# A minibinder at the strand edges of an SMI1/KNR4 family protein

An exposed β-strand edge offers backbone hydrogen bonds, but water already satisfies them, and a binder must make up for whatever water it displaces. On this SMI1/KNR4 family protein from Bacteroidales, the problem was compounded by a mixed surface, with hydrophobic side chains lying beside an acidic loop.

Target sequence: MESNINISSCKYEEFTGLKLQGSNWELNLRLSKEDIQTLHKGIKEADWSERKSIKAGATCLSVPIYWNYEEKNNIVCIILGEDDECWDVGFVISFSDFERIITTLIE

Starting minibinder, 84 residues: GVEAFRDAVVKLRVPLEAYRRLEGFLEAMRRQGRVEFYAERVSPDTVAVYIRTFPEDAEAVRELNRGEVVRVEAAPGVVFRARR

The predicted pose of the binder on its target:
């Protein structure tokens, strides 16, 4: 598990670019305003803790992104793929880093 | 070369030993049209890996992922799901 990742974002007309950097990896994502609200609502209303995944964001090649909360270890897995069963690569971060990502996205 | 992968969505720097285990899974995924990747040894014990993932028909990907799959941790917090 990676903690204290570097988080940066840049707002464009059609989407927000999000860059996440761990010690050995970098991931670049695009999120619509709707995606950001979906993530923000999930953390605020706590009902995300009872579900496996939230679909929000995509890569620059339009590969969708799923955000899976794993309650046992209080981590979030960021999954590149069509859903939580149809994915190739994932990035495991702490829930606190996920909260930092949301804070960065809403400014 | 690396120039063709400047827009890679996933960039890794992993120990050589980890890359040796990962390489087979990346090649299998590339053969299936799911990724393209470029890897370059950047020091005696470190490999830089640049990965482009492609959108695919979800049903086709589910069919490919059925059966026995393994999870490979390429670096702390980075996991791959690959077919054996």
């Amino acid at each position: 598990m990676e903690s204290n990742i570097n988080i940066s974002s840049c707002k464009y007309e059609e989407f927000t670019g999000l860059k996440l950097q761990g010690s050995n990896w970098e991931l670049n994502l695009r999120l619509s305003k709707e995606d950001i609200q979906t993530l923000h609502k999930g953390i605020k209303e706590a009902d995300w803790s009872e579900r496996k995944s939230i679909k929000a964001g995509a890569t620059c090649l339009s590969v969708p992104i799923y955000w899976n909360y794993e309650e046992k270890n209080n981590i979030v897995c960021i999954i590149l793929g069509e859903d939580d069963e149809c994915w190739d690569v994932g990035f495991v971060i702490s829930f606190s880093d996920f909260e930092r990502i949301i804070t960065t996205l809403i400014e | 070369g690396v120039e063709a992968f400047r827009d890679a969505v996933v960039k890794l720097r992993v120990p050589l030993e980890a890359y040796r285990r990962l390489e087979g899974f990346l090649e299998a995924m590339r053969r299936q049209g799911r990724v393209e990747f470029y890897a370059e040894r950047v020091s005696p014990d470190t490999v830089a890996v640049y990965i482009r993932t492609f959108p695919e028909d979800a049903e086709a990907v589910r069919e490919l992922n059925r059966g026995e799959v393994v999870r490979v941790e390429a670096a702390p917090g980075v996991v791959f799901r690959a077919r054996r």

All structures and outcomes described here were computed, and binding was never measured. Each mutant was compared with the parent, meaning the best design up to that point.

## The acidic loop and the paired strands

Changing binder glutamate 56 to tyrosine was predicted to improve binding greatly. The glutamate, in a loop, had only grazed target Glu82. Tyr56 lay against that residue, made a backbone hydrogen bond to it, and also hydrogen-bonded to the target's Asp88 and Cys86 backbone. A neutral ring with a hydroxyl probably suited this acidic patch better than another carboxylate. This mutant became the parent.

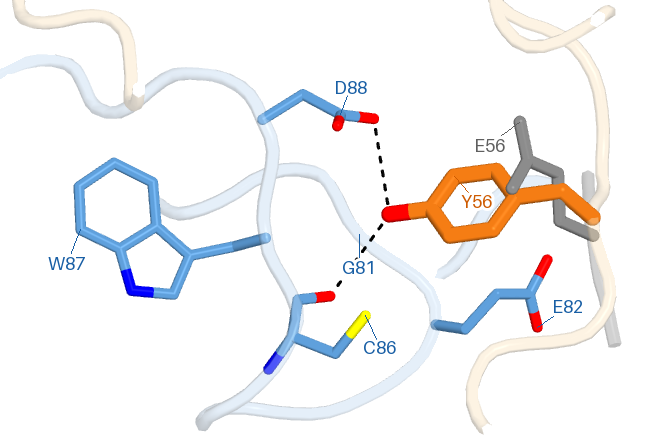
Glutamate 56 to tyrosine, with the old side chain in gray, the new one in orange, and target residues including Glu82, Cys86 and Asp88 in blue. Dashes in these pictures mark polar contacts in a single prediction; the text follows the consensus of the predictions, so the two can differ.

Alanine 58 to leucine, in the binder's second helix, was predicted to impair binding. Leucine kept the contact with target Glu82 and reached Cys86, but binder Arg71 came away from target Trp87. The extra bulk may have shifted its neighbours, and the parent kept alanine.

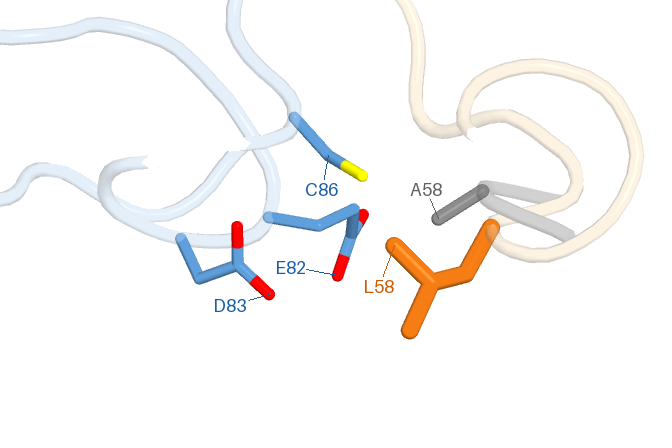
Alanine 58 to leucine, beside target Glu82, Asp83 and Cys86.

Together, valine 9 to alanine and arginine 81 to glutamine improved predicted binding. Ala9, in a binder loop, preserved the backbone pairing with target Asn28 and the contact with Thr59. On the binder's fifth strand, Gln81 retained arginine's contacts with target Glu85, Trp87 and Asp88 and added a hydrogen bond to the Trp87 backbone. Binder Val61 lost touch with target Cys86. Neither substitution could be credited alone, and both were carried forward.

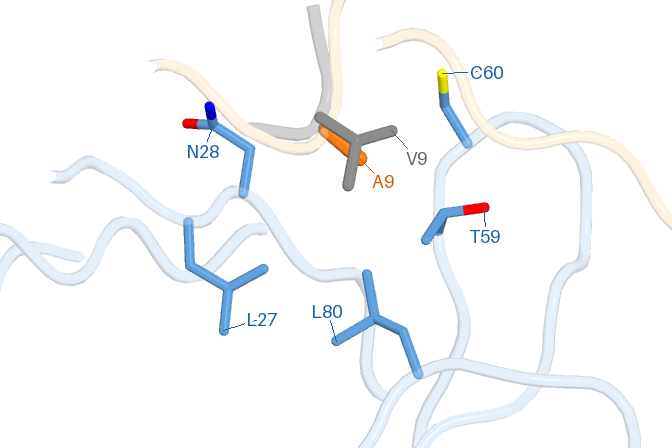
Valine 9 to alanine, near target Asn28 and Thr59.

## Around target Leu61 and the strand edges

A mutant combining phenylalanine 54 to serine with glycine 77 to leucine was predicted to impair binding severely and was dropped. Phe54, on the binder's third strand, had covered target Leu61; serine did not, and binder Pro55 also left that residue. Leu77 lacked the backbone hydrogen bond that the loop glycine had made with target Val92. Lost hydrophobic cover, disturbed pairing or both could have been responsible.

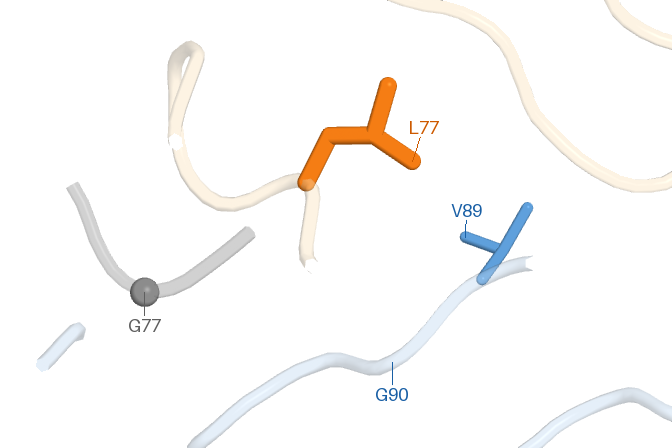
Glycine 77 to leucine near target Val89 and Gly90, with the old binder superimposed on the new pose.

Lysine 11 to arginine, arginine 34 to glutamate and arginine 52 to tyrosine, made together, greatly impaired modelled binding. Binder Arg11 still formed a salt bridge with target Glu26, and Tyr52 still met target Leu61. At loop position 34, however, a salt bridge to target Asp88 gave way to two neighbouring negative charges. That repulsion was the likeliest cause, though it was not isolated. The parent stood.

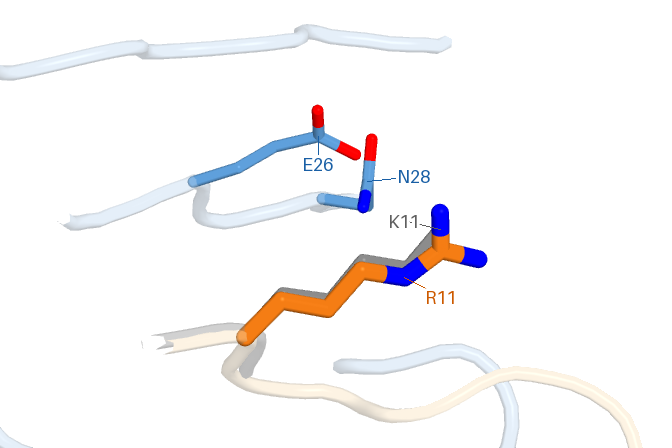
Lysine 11 to arginine, with target Glu26 and Asn28.

## Along the binder's first and fifth strands

The combination of valine 10 to methionine, arginine 13 to serine and glutamine 81 to phenylalanine was predicted to impair binding and was not kept. Met10 reached beyond target Phe91 to Leu80 and Val89, while Ser13 stayed paired with target Asn24. Binder Phe81 also packed more widely, but gave up hydrogen bonds to the target's Glu85 and Trp87 backbones, and Tyr56 lost part of its hold on the acidic patch. The added packing apparently failed to repay these losses.

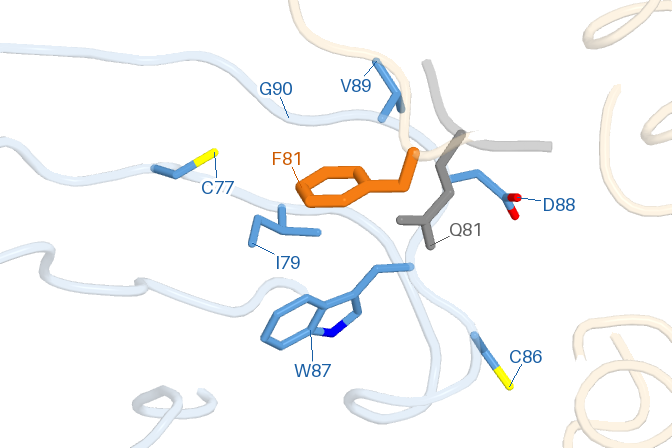
Glutamine 81 to phenylalanine, among target Ile79, Trp87, Asp88 and Val89.

Pairing phenylalanine 80 to arginine with glutamine 81 to valine impaired predicted binding. Binder Arg80 no longer rested on target Val89, and Val81 only brushed target Trp87, having lost even the backbone pairing with Asp88. This end of the fifth strand seemed to have loosened, and the parent was retained.

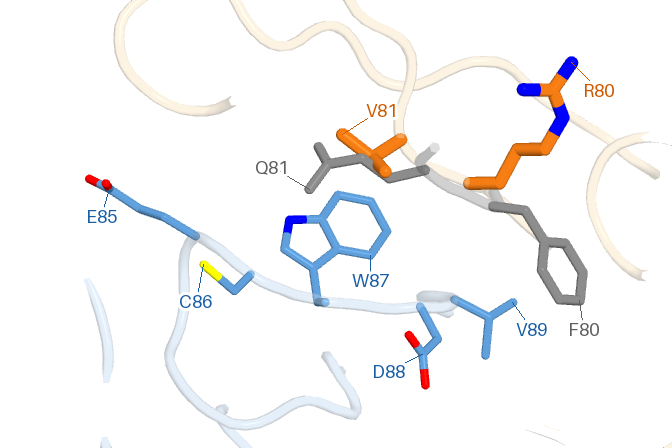
Phenylalanine 80 to arginine and glutamine 81 to valine, opposite target Trp87, Asp88 and Val89.

Valine 14 to isoleucine and glycine 24 to proline were jointly predicted to improve binding, and both entered the parent. Ile14, on the first strand, scarcely reached target Asn24, and binder position 24, in the first helix, made no steady contact before or after. Elsewhere, binder Val61 regained target Cys86 and binder Ala75 met target Asn24. The substituted residues' own contacts did not explain the gain.

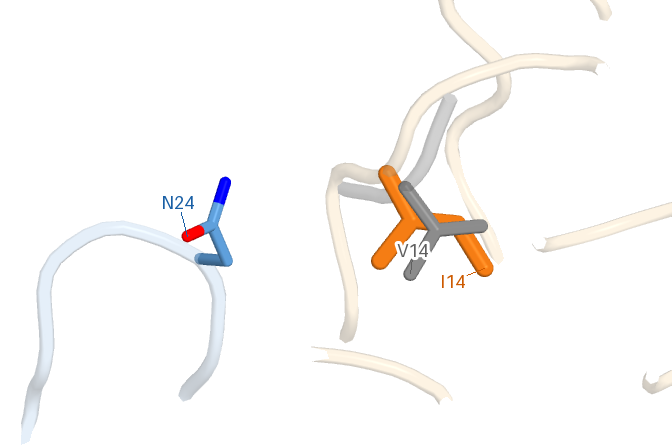
Valine 14 to isoleucine, near target Asn24.

With leucine 12 to lysine, binding was predicted to be severely impaired. Leu12, on the binder's first strand, had lain against target Trp25, whereas the mutant could not be placed on the target with confidence. Putting a charge into a hydrophobic contact was a plausible cause. Leucine stayed.

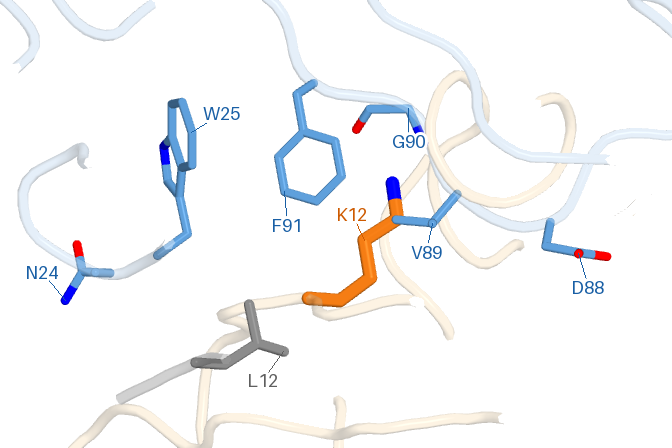
Leucine 12 to lysine, overlaid on the earlier design's pose near target Trp25 and Phe91.

Glutamine 81 to glutamate left predicted binding essentially unchanged. Glutamate lost the hydrogen bond to the target's Glu85 backbone but added one to Trp87 and kept the other contacts. The position appeared to tolerate a charge on a side chain that could still hydrogen-bond. The parent kept glutamine.

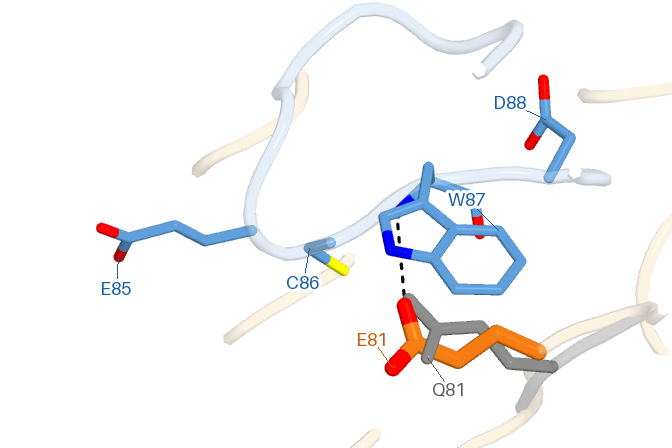
Glutamine 81 to glutamate, beside target Glu85, Trp87 and Asp88.

Phenylalanine 80 to serine impaired computed binding and was set aside. Serine hydrogen-bonded to the backbone of target Asp88 but abandoned Val89. A small polar group was apparently poor compensation for the ring's hydrophobic contact.

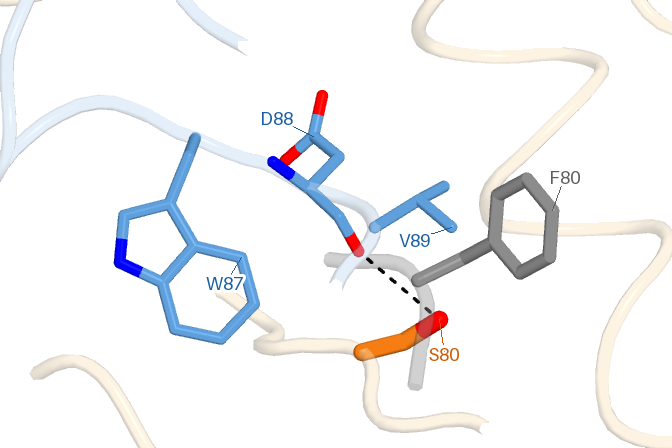
Phenylalanine 80 to serine, with target Trp87, Asp88 and Val89.

Alanine 8 to histidine, isoleucine 14 to histidine and valine 79 to serine were together predicted to impair binding greatly. Binder His8 gained a hydrogen bond to target Glu26, while binder Lys11 lost its salt bridge to that residue, suggesting competition. His14 made no steady contact, and Ser79 remained paired with target Gly90. Hydrogen bonds from binder Thr53 to target Thr59 and from Tyr56's backbone to target Glu82 also vanished. No single substitution could be blamed, and none was kept.

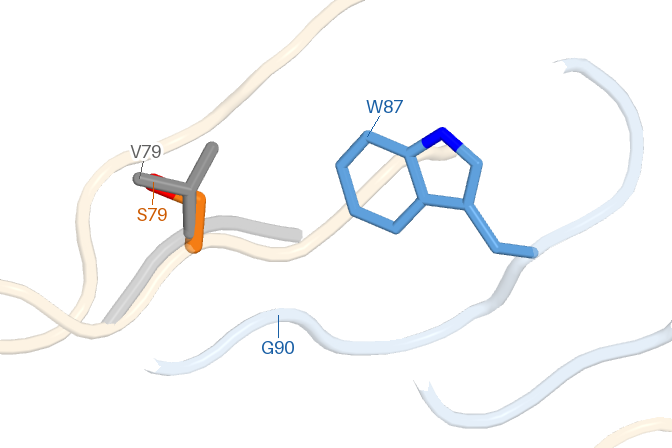
Valine 79 to serine, near target Trp87 and Gly90.

## Around target Asp88 and Val89

Arginine 52 to lysine, threonine 53 to leucine and valine 61 to leucine improved predicted binding as a group. On the third strand, Lys52 settled against target Leu61, and Leu53 exchanged a hydrogen bond to target Thr59 for packing that extended from target Val63 to Leu80 and Asp88. The binder's own Leu61 maintained the contact with target Cys86. Fuller hydrophobic burial may have helped, though the contributions were not separated. This mutant became the parent.

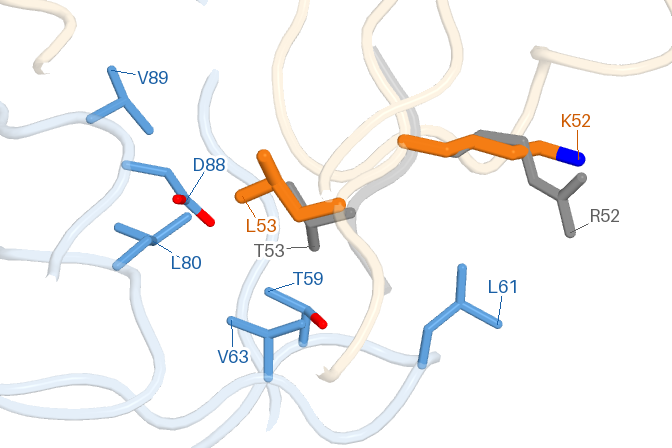
Threonine 53 to leucine and arginine 52 to lysine, with target Leu61, Val63, Leu80 and Asp88.

A mutant carrying arginine 34 to leucine, tyrosine 56 to glutamate and glycine 77 to glutamate was predicted to impair binding and was discarded. Leu34 lost the salt bridge to target Asp88, and Glu56 placed a negative charge near that same aspartate, where tyrosine had hydrogen-bonded. Binder Glu77 stayed paired with target Val92 and packed against it, so the changes around Asp88 seemed the likelier cause.

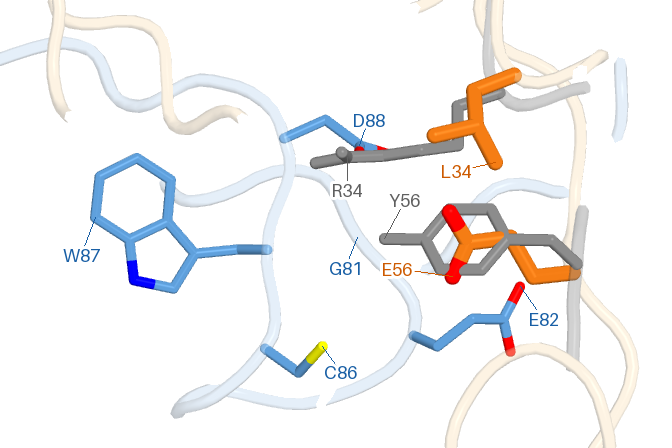
Tyrosine 56 to glutamate and arginine 34 to leucine, around target Glu82, Trp87 and Asp88.

On its own, glutamine 81 to phenylalanine impaired modelled binding. The ring lay on target Trp87 and the backbone still paired with Asp88, but the hydrogen bonds to the Glu85 and Trp87 backbones were gone. This supported a role for a polar side chain here, and glutamine remained.

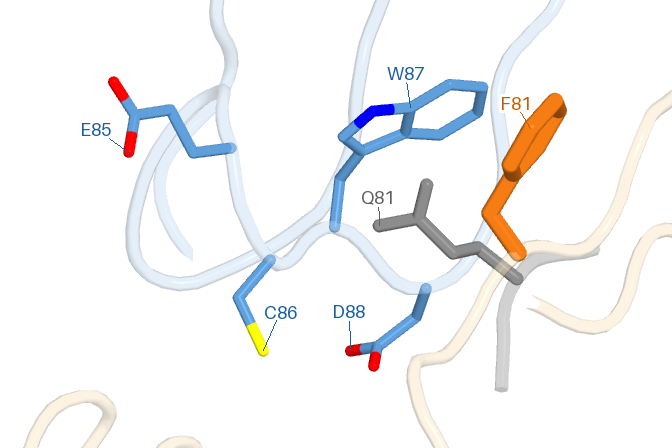
Glutamine 81 to phenylalanine, beside target Glu85, Trp87 and Asp88.

Isoleucine 14 to glutamate with tyrosine 56 to arginine was predicted to impair binding sharply. Despite its complementary charge, binder Arg56 kept only the backbone hydrogen bond to target Glu82. Glu14 made no steady contact, and the nearby segment appeared to slip: binder Asp7 replaced Ala9 opposite target Asn28, and Val10 left target Phe91. Either disturbance could have mattered, and the parent was unchanged.

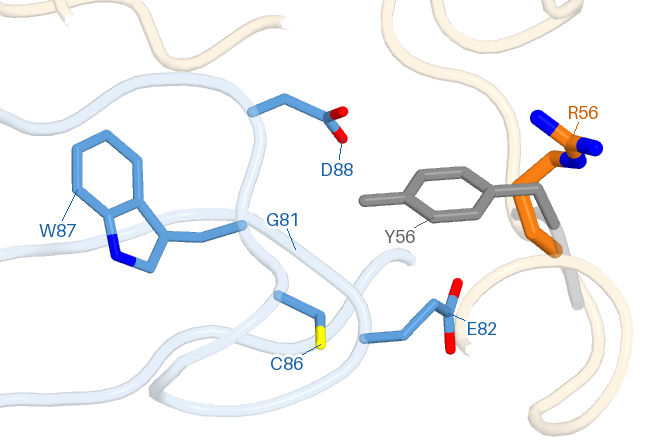
Tyrosine 56 to arginine, near target Glu82, Cys86 and Asp88.

Phenylalanine 80 to tyrosine impaired predicted binding and was not adopted. The ring now only skimmed target Val89, although binder Val79 gained contacts with target Trp87 and Gly90. As with serine and arginine, added polarity seemed ill suited to this position.

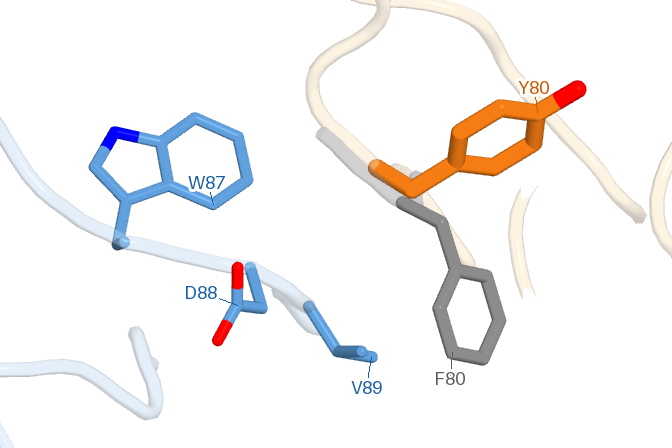
Phenylalanine 80 to tyrosine, with target Trp87, Asp88 and Val89.

## The whole interface

The best design was predicted to bind far better than the start. It carried Ala9, Ile14, Pro24, Lys52, Leu53, Tyr56, Leu61 and Gln81.

Its sequence: GVEAFRDAAVKLRIPLEAYRRLEPFLEAMRRQGRVEFYAERVSPDTVAVYIKLFPYDAEALRELNRGEVVRVEAAPGVVFQARR

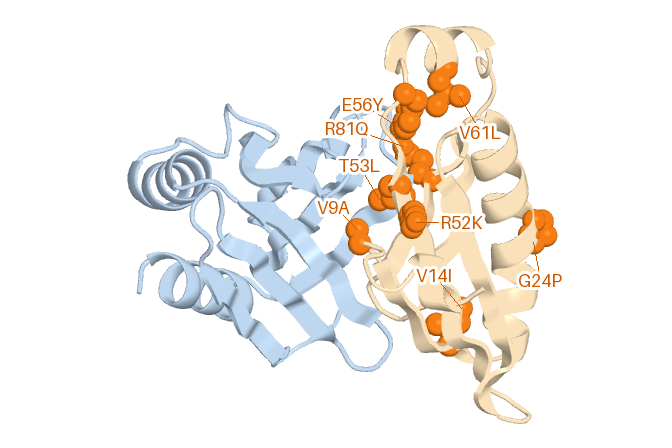
The final complex, with the target in pale blue, the binder in pale orange and side chains that differ from the start as orange spheres.

The predictions favored a binder that paired its backbone along two target segments, Asn24 to Asn28 and Asp88 to Val92, and backed that pairing with hydrophobic side chains. The clearest cases were binder Leu12 on target Trp25 and binder Phe80 on target Val89. Combined substitutions also pointed to nonpolar residues at binder positions 53 and 54, over target Val63 and Leu61.

At the acidic patch, the predictions favored tyrosine at binder position 56, a hydrogen-bonding glutamine or glutamate at 81, a small residue at 58 and, less certainly, arginine at 34. They argued against polar replacements at 12 and 80, carboxylates at 34 or 56 beside target Asp88, and trading the side-chain hydrogen bonds of position 81 for hydrophobic bulk.